User: The target is a DUF3127 domain-containing protein from Flavobacteriales, possibly just one domain of it.
Target sequence: MSNLSTEGKLKRIHEEQIINERFKKREFVIETEEQYSQTLIFQLVQDKTNIIDNFKIGDKIEVYFNLRGREWQRDTDSEIRVFNTLDAWRIEKLTENDSITSEVNDQNIDATPTSENILKDEDEDDLPF
Starting design, a 67-residue minibinder: QSLLEMALEVIETLREMALRDPKEAERNGMSAWNYFVMEAERQGDPALRAEIERRFGEFMAFAPALQ

Predicted starting complex, target first:
Amino acid sequence: MSNLSTEGKLKRIHEEQIINERFKKREFVIETEEQYSQTLIFQLVQDKTNIIDNFKIGDKIEVYFNLRGREWQRDTDSEIRVFNTLDAWRIEKLTENDSITSEVNDQNIDATPTSENILKDEDEDDLPF
Amino acid sequence: QSLLEMALEVIETLREMALRDPKEAERNGMSAWNYFVMEAERQGDPALRAEIERRFGEFMAFAPALQ
């Protein structure tokens, strides 16, 4: 498991490919939000194919992945080729559109002392009860 | 069932796919190759890893590289 990750907007989700009972995969595409945006394709294999079901096109996400690669040559007289893949193992939604300000205010509640109880990261608003 | 037997079943399916869509079979073959090699590494079995490498390499040579 690596610490490599990148952020982008989910641009495309490909159809799951079930080769047989022993192998399946699913690809998805993001566009990074760097100054020179990159279009990156990732794959999820086996039990990880379900991860993408929790996301939809347009979501801003962070993708954690491994770089994988191999050399291959058809025969000794052919060029050596290198194949690289981005093998995703975790995806997190980066939510800035939906309730960010409101969530911050309600999450852990402004522990500002508007009441007698002081809460920084509240769990329990000791309100006047 | 052994990891090698599972890989060979996948390769058989990939050979059938290659007759109809060689580019797709190549892409899927590369993904499966990486997965089964990683599983052999997890098992700590270098001979198994080498055999899986050989069998997927044979499949890749079968698929038309120019299609």
Where does it sit?

Model: Its three helices meet the target's strands and loops, where Ile19, Phe23, Trp72 and Phe83 lie among Arg22, Lys25, Arg68, Arg70, Arg74 and Arg81. All structures and binding outcomes here are computed, not measured.

User: Does changing the binder's threonine 13 to aspartate enhance predicted affinity?

Model: No, it is greatly diminished. In helix 1, Thr13 rests against the target's Ile19 and hydrogen-bonds to its Asn20. The mutant cannot be placed reliably, perhaps because a charge suits that hydrophobic neighbor poorly.

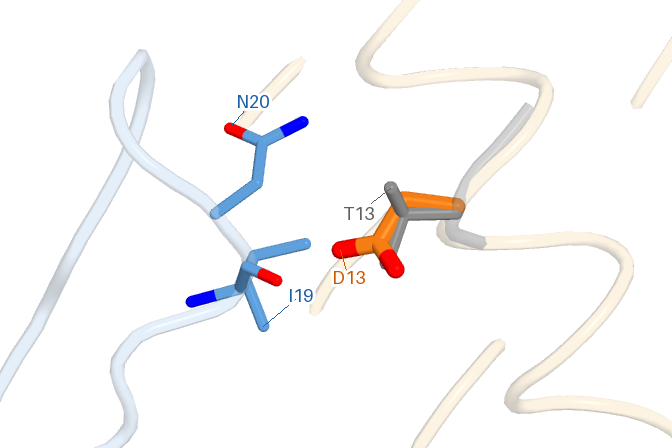
Threonine 13 to aspartate, overlaid on the earlier pose near Ile19 and Asn20, with the old side chain gray, the new orange and target residues blue. Throughout, dashed lines are the polar contacts of just the one model drawn; the text counts only contacts that most of the models share.

User: Is the glutamate 26 to glutamine mutant predicted to bind more strongly?

Model: No, it appears comparable. Glu26 in helix 2 forms a salt bridge with the target's Arg81, while neutral glutamine finds no lasting partner. That bridge seems dispensable.

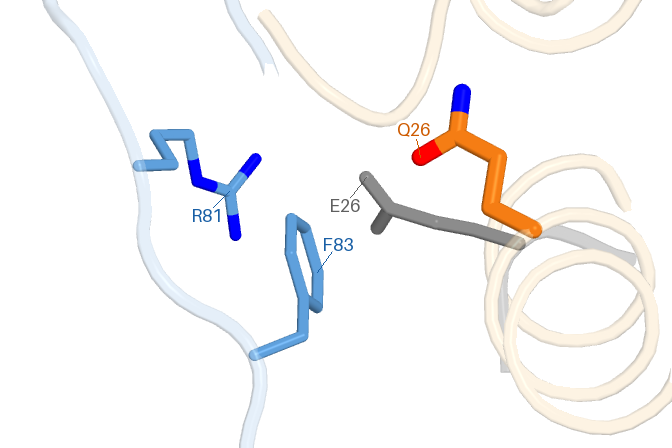
Glutamate 26 to glutamine, with the target's Arg81 and Phe83.

User: Is tyrosine 35 to phenylalanine a predicted upgrade?

Model: No, it's a sideways move. Either ring lies against the target's Phe23 and Gln46 from helix 2. Losing the hydroxyl removes a hydrogen bond to Gln46, at little apparent cost in this design.

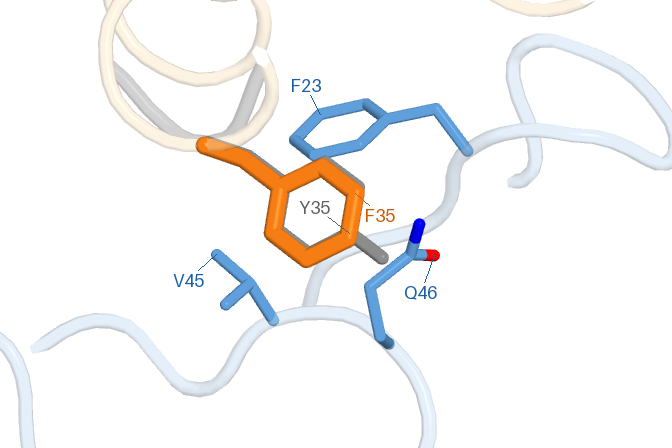
Tyrosine 35 to phenylalanine, with the target's Phe23, Val45 and Gln46.

User: Does glutamate 9 to lysine enhance modelled affinity?

Model: No, it is diminished. This helix 1 position keeps its backbone hydrogen bond to the target's Asn20, but a salt bridge with the target's Arg22 gives way to neighboring positive charges, which probably repel.

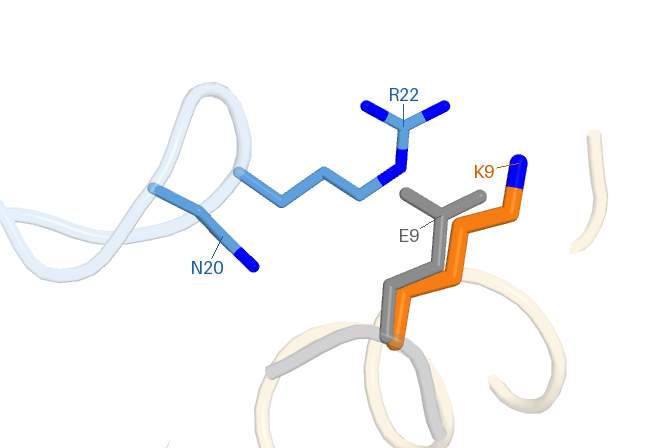
Glutamate 9 to lysine, with the target's Asn20 and Arg22.

User: Is binding expected to strengthen with arginine 27 to tyrosine?

Model: No, it appears comparable. The binder's Arg27, in helix 2, pairs with the target's Glu27 but sits near its positive Lys25. Tyrosine instead touches and hydrogen-bonds to Glu27, so losing an attraction may offset losing a repulsion.

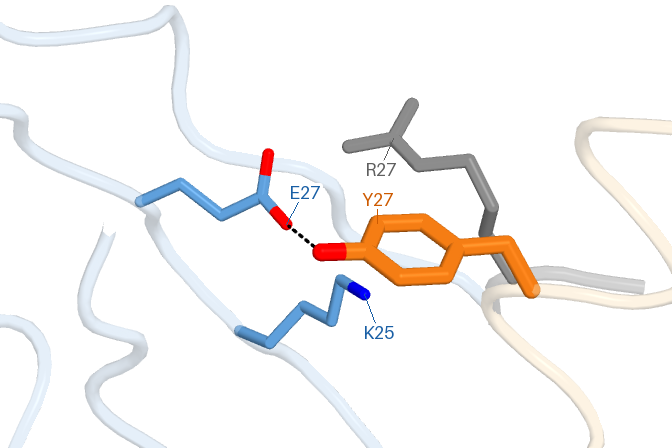
Arginine 27 to tyrosine, with the target's Lys25 and Glu27.

User: Is serine 31 to proline an upgrade in predicted binding?

Model: No, it's a downgrade. Ser31 nestles against the target's Phe23 and hydrogen-bonds to its Lys25 and Gln43. The mutant has no dependable pose, plausibly because proline lacks the hydroxyl and strains helix 2.

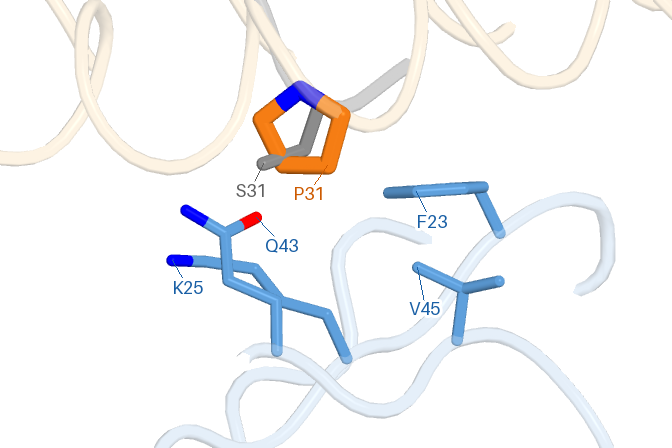
Serine 31 to proline, with the target's Phe23, Lys25, Gln43 and Val45.

User: Does serine 31 to asparagine enhance computed affinity?

Model: No, it is diminished, and the pose is again uncertain. Asparagine can form hydrogen bonds and has no backbone ring, so serine's small size may matter too.

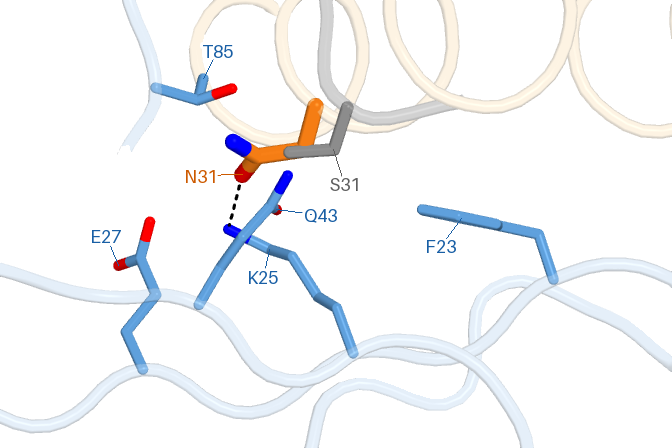
Serine 31 to asparagine, with the target's Phe23, Lys25, Glu27, Gln43 and Thr85.

User: Is the phenylalanine 36 to tyrosine mutant predicted to bind more strongly?

Model: Yes, it appears to, and it becomes the working design. Phe36 in helix 2 only grazes the target's Arg22, whereas tyrosine hydrogen-bonds to that residue's backbone. The added hydroxyl likely anchors the ring. Elsewhere, the binder's Met17 settles against the target's Ile19, and its Ala61 loses a backbone hydrogen bond to the target's Arg74.

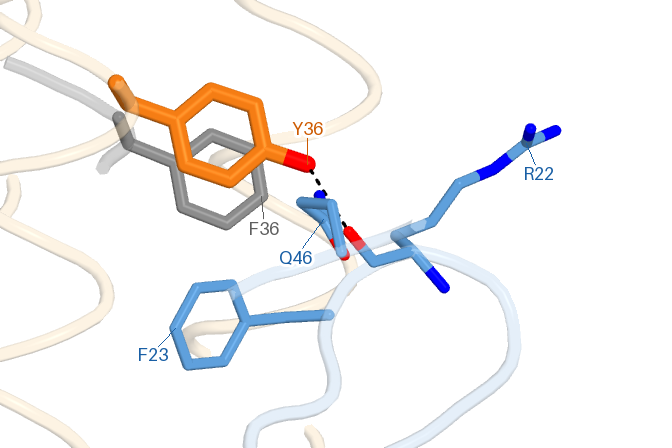
Phenylalanine 36 to tyrosine, with the target's Arg22, Phe23 and Gln46.

User: With Tyr36 in place, is serine 31 to asparagine a predicted upgrade?

Model: No, it's a downgrade. Asparagine still meets the target's Phe23 and hydrogen-bonds to Gln43, but misses Lys25, and the binder's Met17 leaves the target's Ile19. Serine's short reach seems better matched to both polar partners.

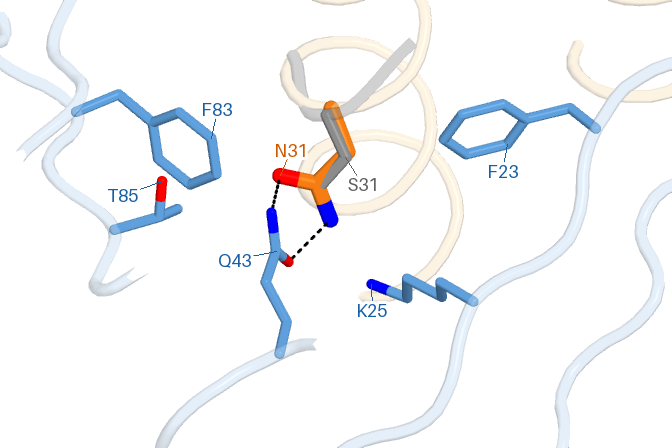
Serine 31 to asparagine, with the target's Phe23, Lys25, Gln43, Phe83 and Thr85.

User: Does tyrosine 35 to phenylalanine enhance the working design's predicted affinity?

Model: No, this time it is diminished. Both rings touch the target's Phe23 and Gln46 without hydrogen bonding, so local contacts don't explain it. Among shifts elsewhere, the binder's Glu24 loses its hydrogen bond to the target's Gln17, which may contribute.

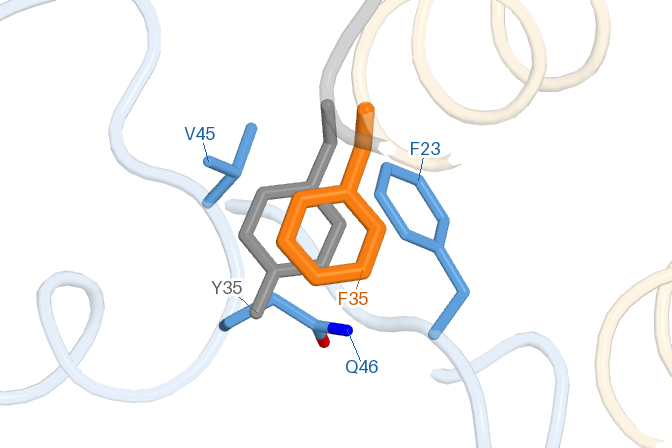
Tyrosine 35 to phenylalanine, with the target's Phe23, Val45 and Gln46.

User: Is alanine 61 to valine expected to strengthen binding?

Model: No, it appears comparable. Ala61 in helix 3 just brushes the target's Trp72 and Arg74. Valine leans on Arg74, but extra hydrophobic bulk beside that flexible, charged residue seems to add little.

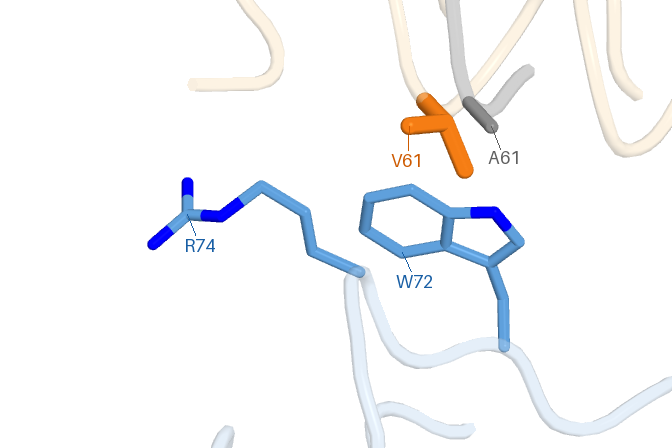
Alanine 61 to valine, with the target's Trp72 and Arg74.

User: Is tyrosine 35 to asparagine a modelled upgrade?

Model: No, it's a downgrade. Asparagine still reaches the target's Phe23 and Gln46, though presumably covering less of them. Since phenylalanine also falls short in this design, the ring and hydroxyl may both matter.

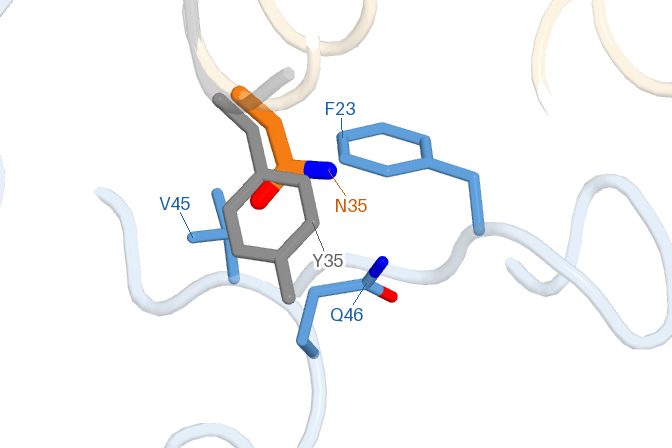
Tyrosine 35 to asparagine, with the target's Phe23, Val45 and Gln46.

User: Does methionine 17 to valine enhance predicted affinity?

Model: No, it is comparable. Met17 extends from helix 1 to the target's Ile19, while the shorter valine makes no consistent contact. The binder's Thr13 and Leu14 may already cover Ile19 well enough.

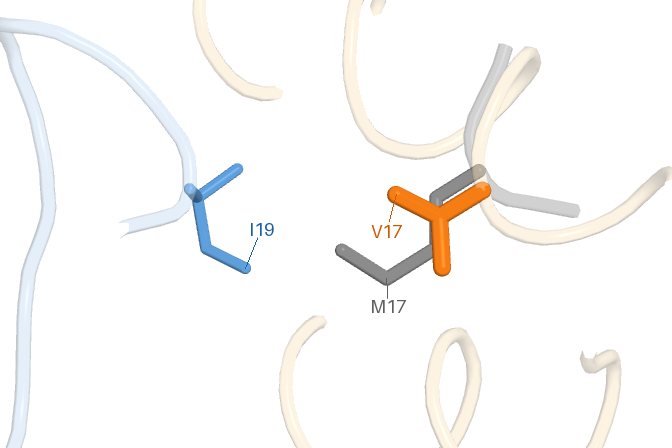
Methionine 17 to valine, with the target's Ile19.

User: Is the valine 37 to alanine mutant predicted to bind more strongly?

Model: Yes, it appears to, so the working design now carries Tyr36 and Ala37. Both side chains only skim the target's Arg70, leaving the gain unexplained by direct contact, though alanine's preference for helices may steady helix 2. The binder's Ala61 regains its backbone hydrogen bond to the target's Arg74, while its Arg49 approaches the like-charged target Arg70.

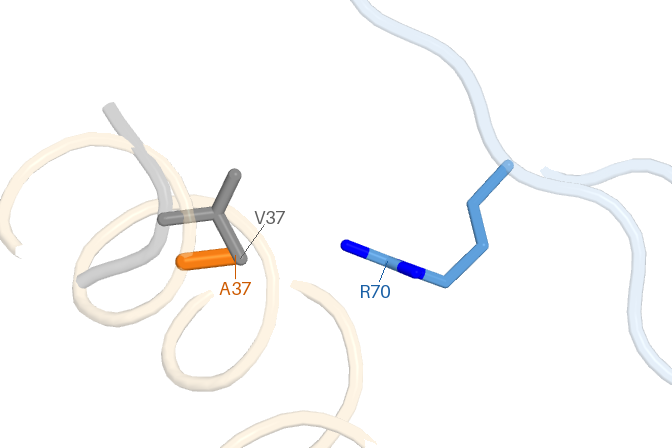
Valine 37 to alanine, with the target's Arg70.

User: Is valine 10 to alanine an upgrade in computed binding?

Model: No, it's a large downgrade. Val10 in helix 1 fits against the target's Arg22 and Phe23, whereas alanine makes only glancing contact with Ile19 and Asn20. The binder's Glu9, Thr13 and Met17 lose contacts too, suggesting that valine's bulk seats the whole helix.

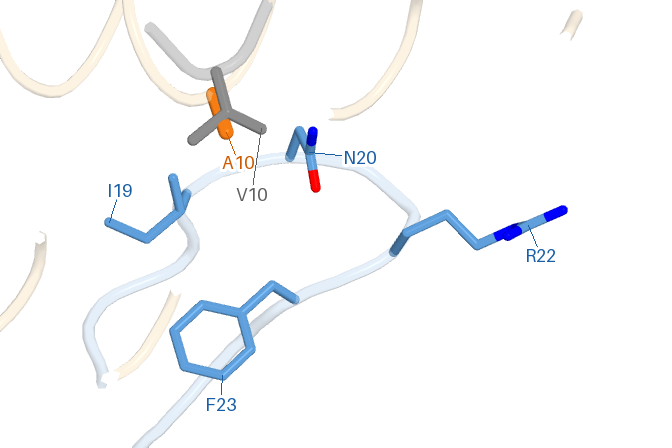
Valine 10 to alanine, with the target's Ile19, Asn20, Arg22 and Phe23.

User: Does methionine 38 to glutamate enhance modelled affinity?

Model: No, it is comparable. This helix 2 position trades packing against the target's Arg68 for a salt bridge with it, apparently an even exchange. The binder's Met17 also slips off the target's Ile19.

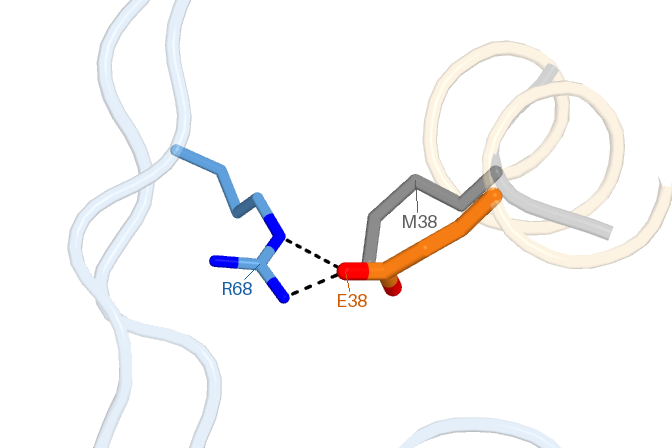
Methionine 38 to glutamate, with the target's Arg68.

User: Is proline 64 to aspartate predicted to strengthen binding?

Model: Yes, it appears to, and the substitution joins the working design. Pro64 in helix 3 simply rests on the target's Arg74. Aspartate touches the target's Trp72 and forms salt bridges with Arg74 and Arg81, so its charge likely suits this positive patch. The target's Phe83 also gains contact with the binder's Met60 while losing its Glu26.

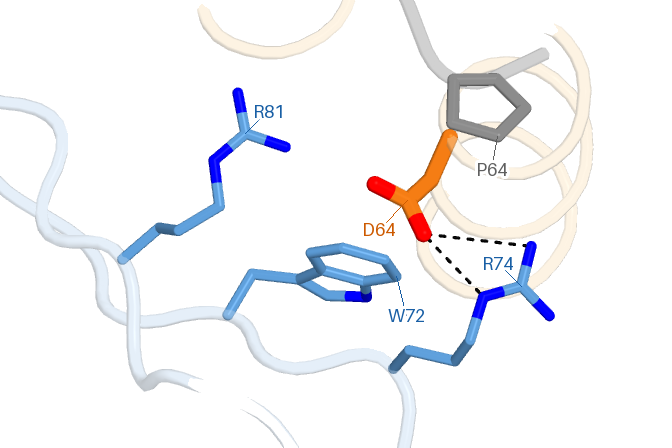
Proline 64 to aspartate, with the target's Trp72, Arg74 and Arg81.

User: Which design comes out best?

Model: The one combining phenylalanine 36 to tyrosine, valine 37 to alanine and proline 64 to aspartate. Its predicted binding is far better than the starting design's, and its interface is modelled with confidence.
Final sequence: QSLLEMALEVIETLREMALRDPKEAERNGMSAWNYYAMEAERQGDPALRAEIERRFGEFMAFADALQ

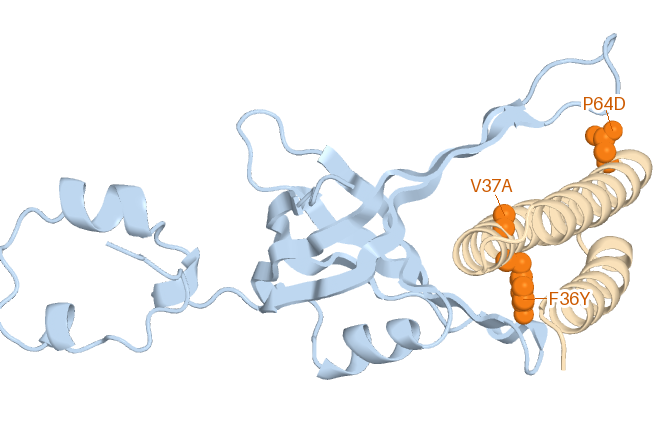
The final complex, with the target pale blue, the binder pale orange and side chains that differ from the start as orange spheres.

User: What does this target want from a binder?

Model: The predictions favor close packing around the target's Ile19 and Phe23, with well-placed polar groups. On the binder, that means valine's hydrophobic bulk at 10, threonine at 13, a small serine at 31, tyrosines at 35 and 36, and alanine at 37. The binder's Met30, Trp33 and Met60 cover the patch around the target's Trp72, though no substitution tests them.

Acidic side chains are favored at binder position 9, facing the target's Arg22, and at 64, between its Arg74 and Arg81. Salt bridges from 26 or 38 make little predicted difference, as do the substitutions tried at 17, 27 and 61. The predictions argue against a positive charge at 9, shrinking 10, aspartate at 13, proline or asparagine at 31, and replacing Tyr35 with phenylalanine or asparagine once Tyr36 is present.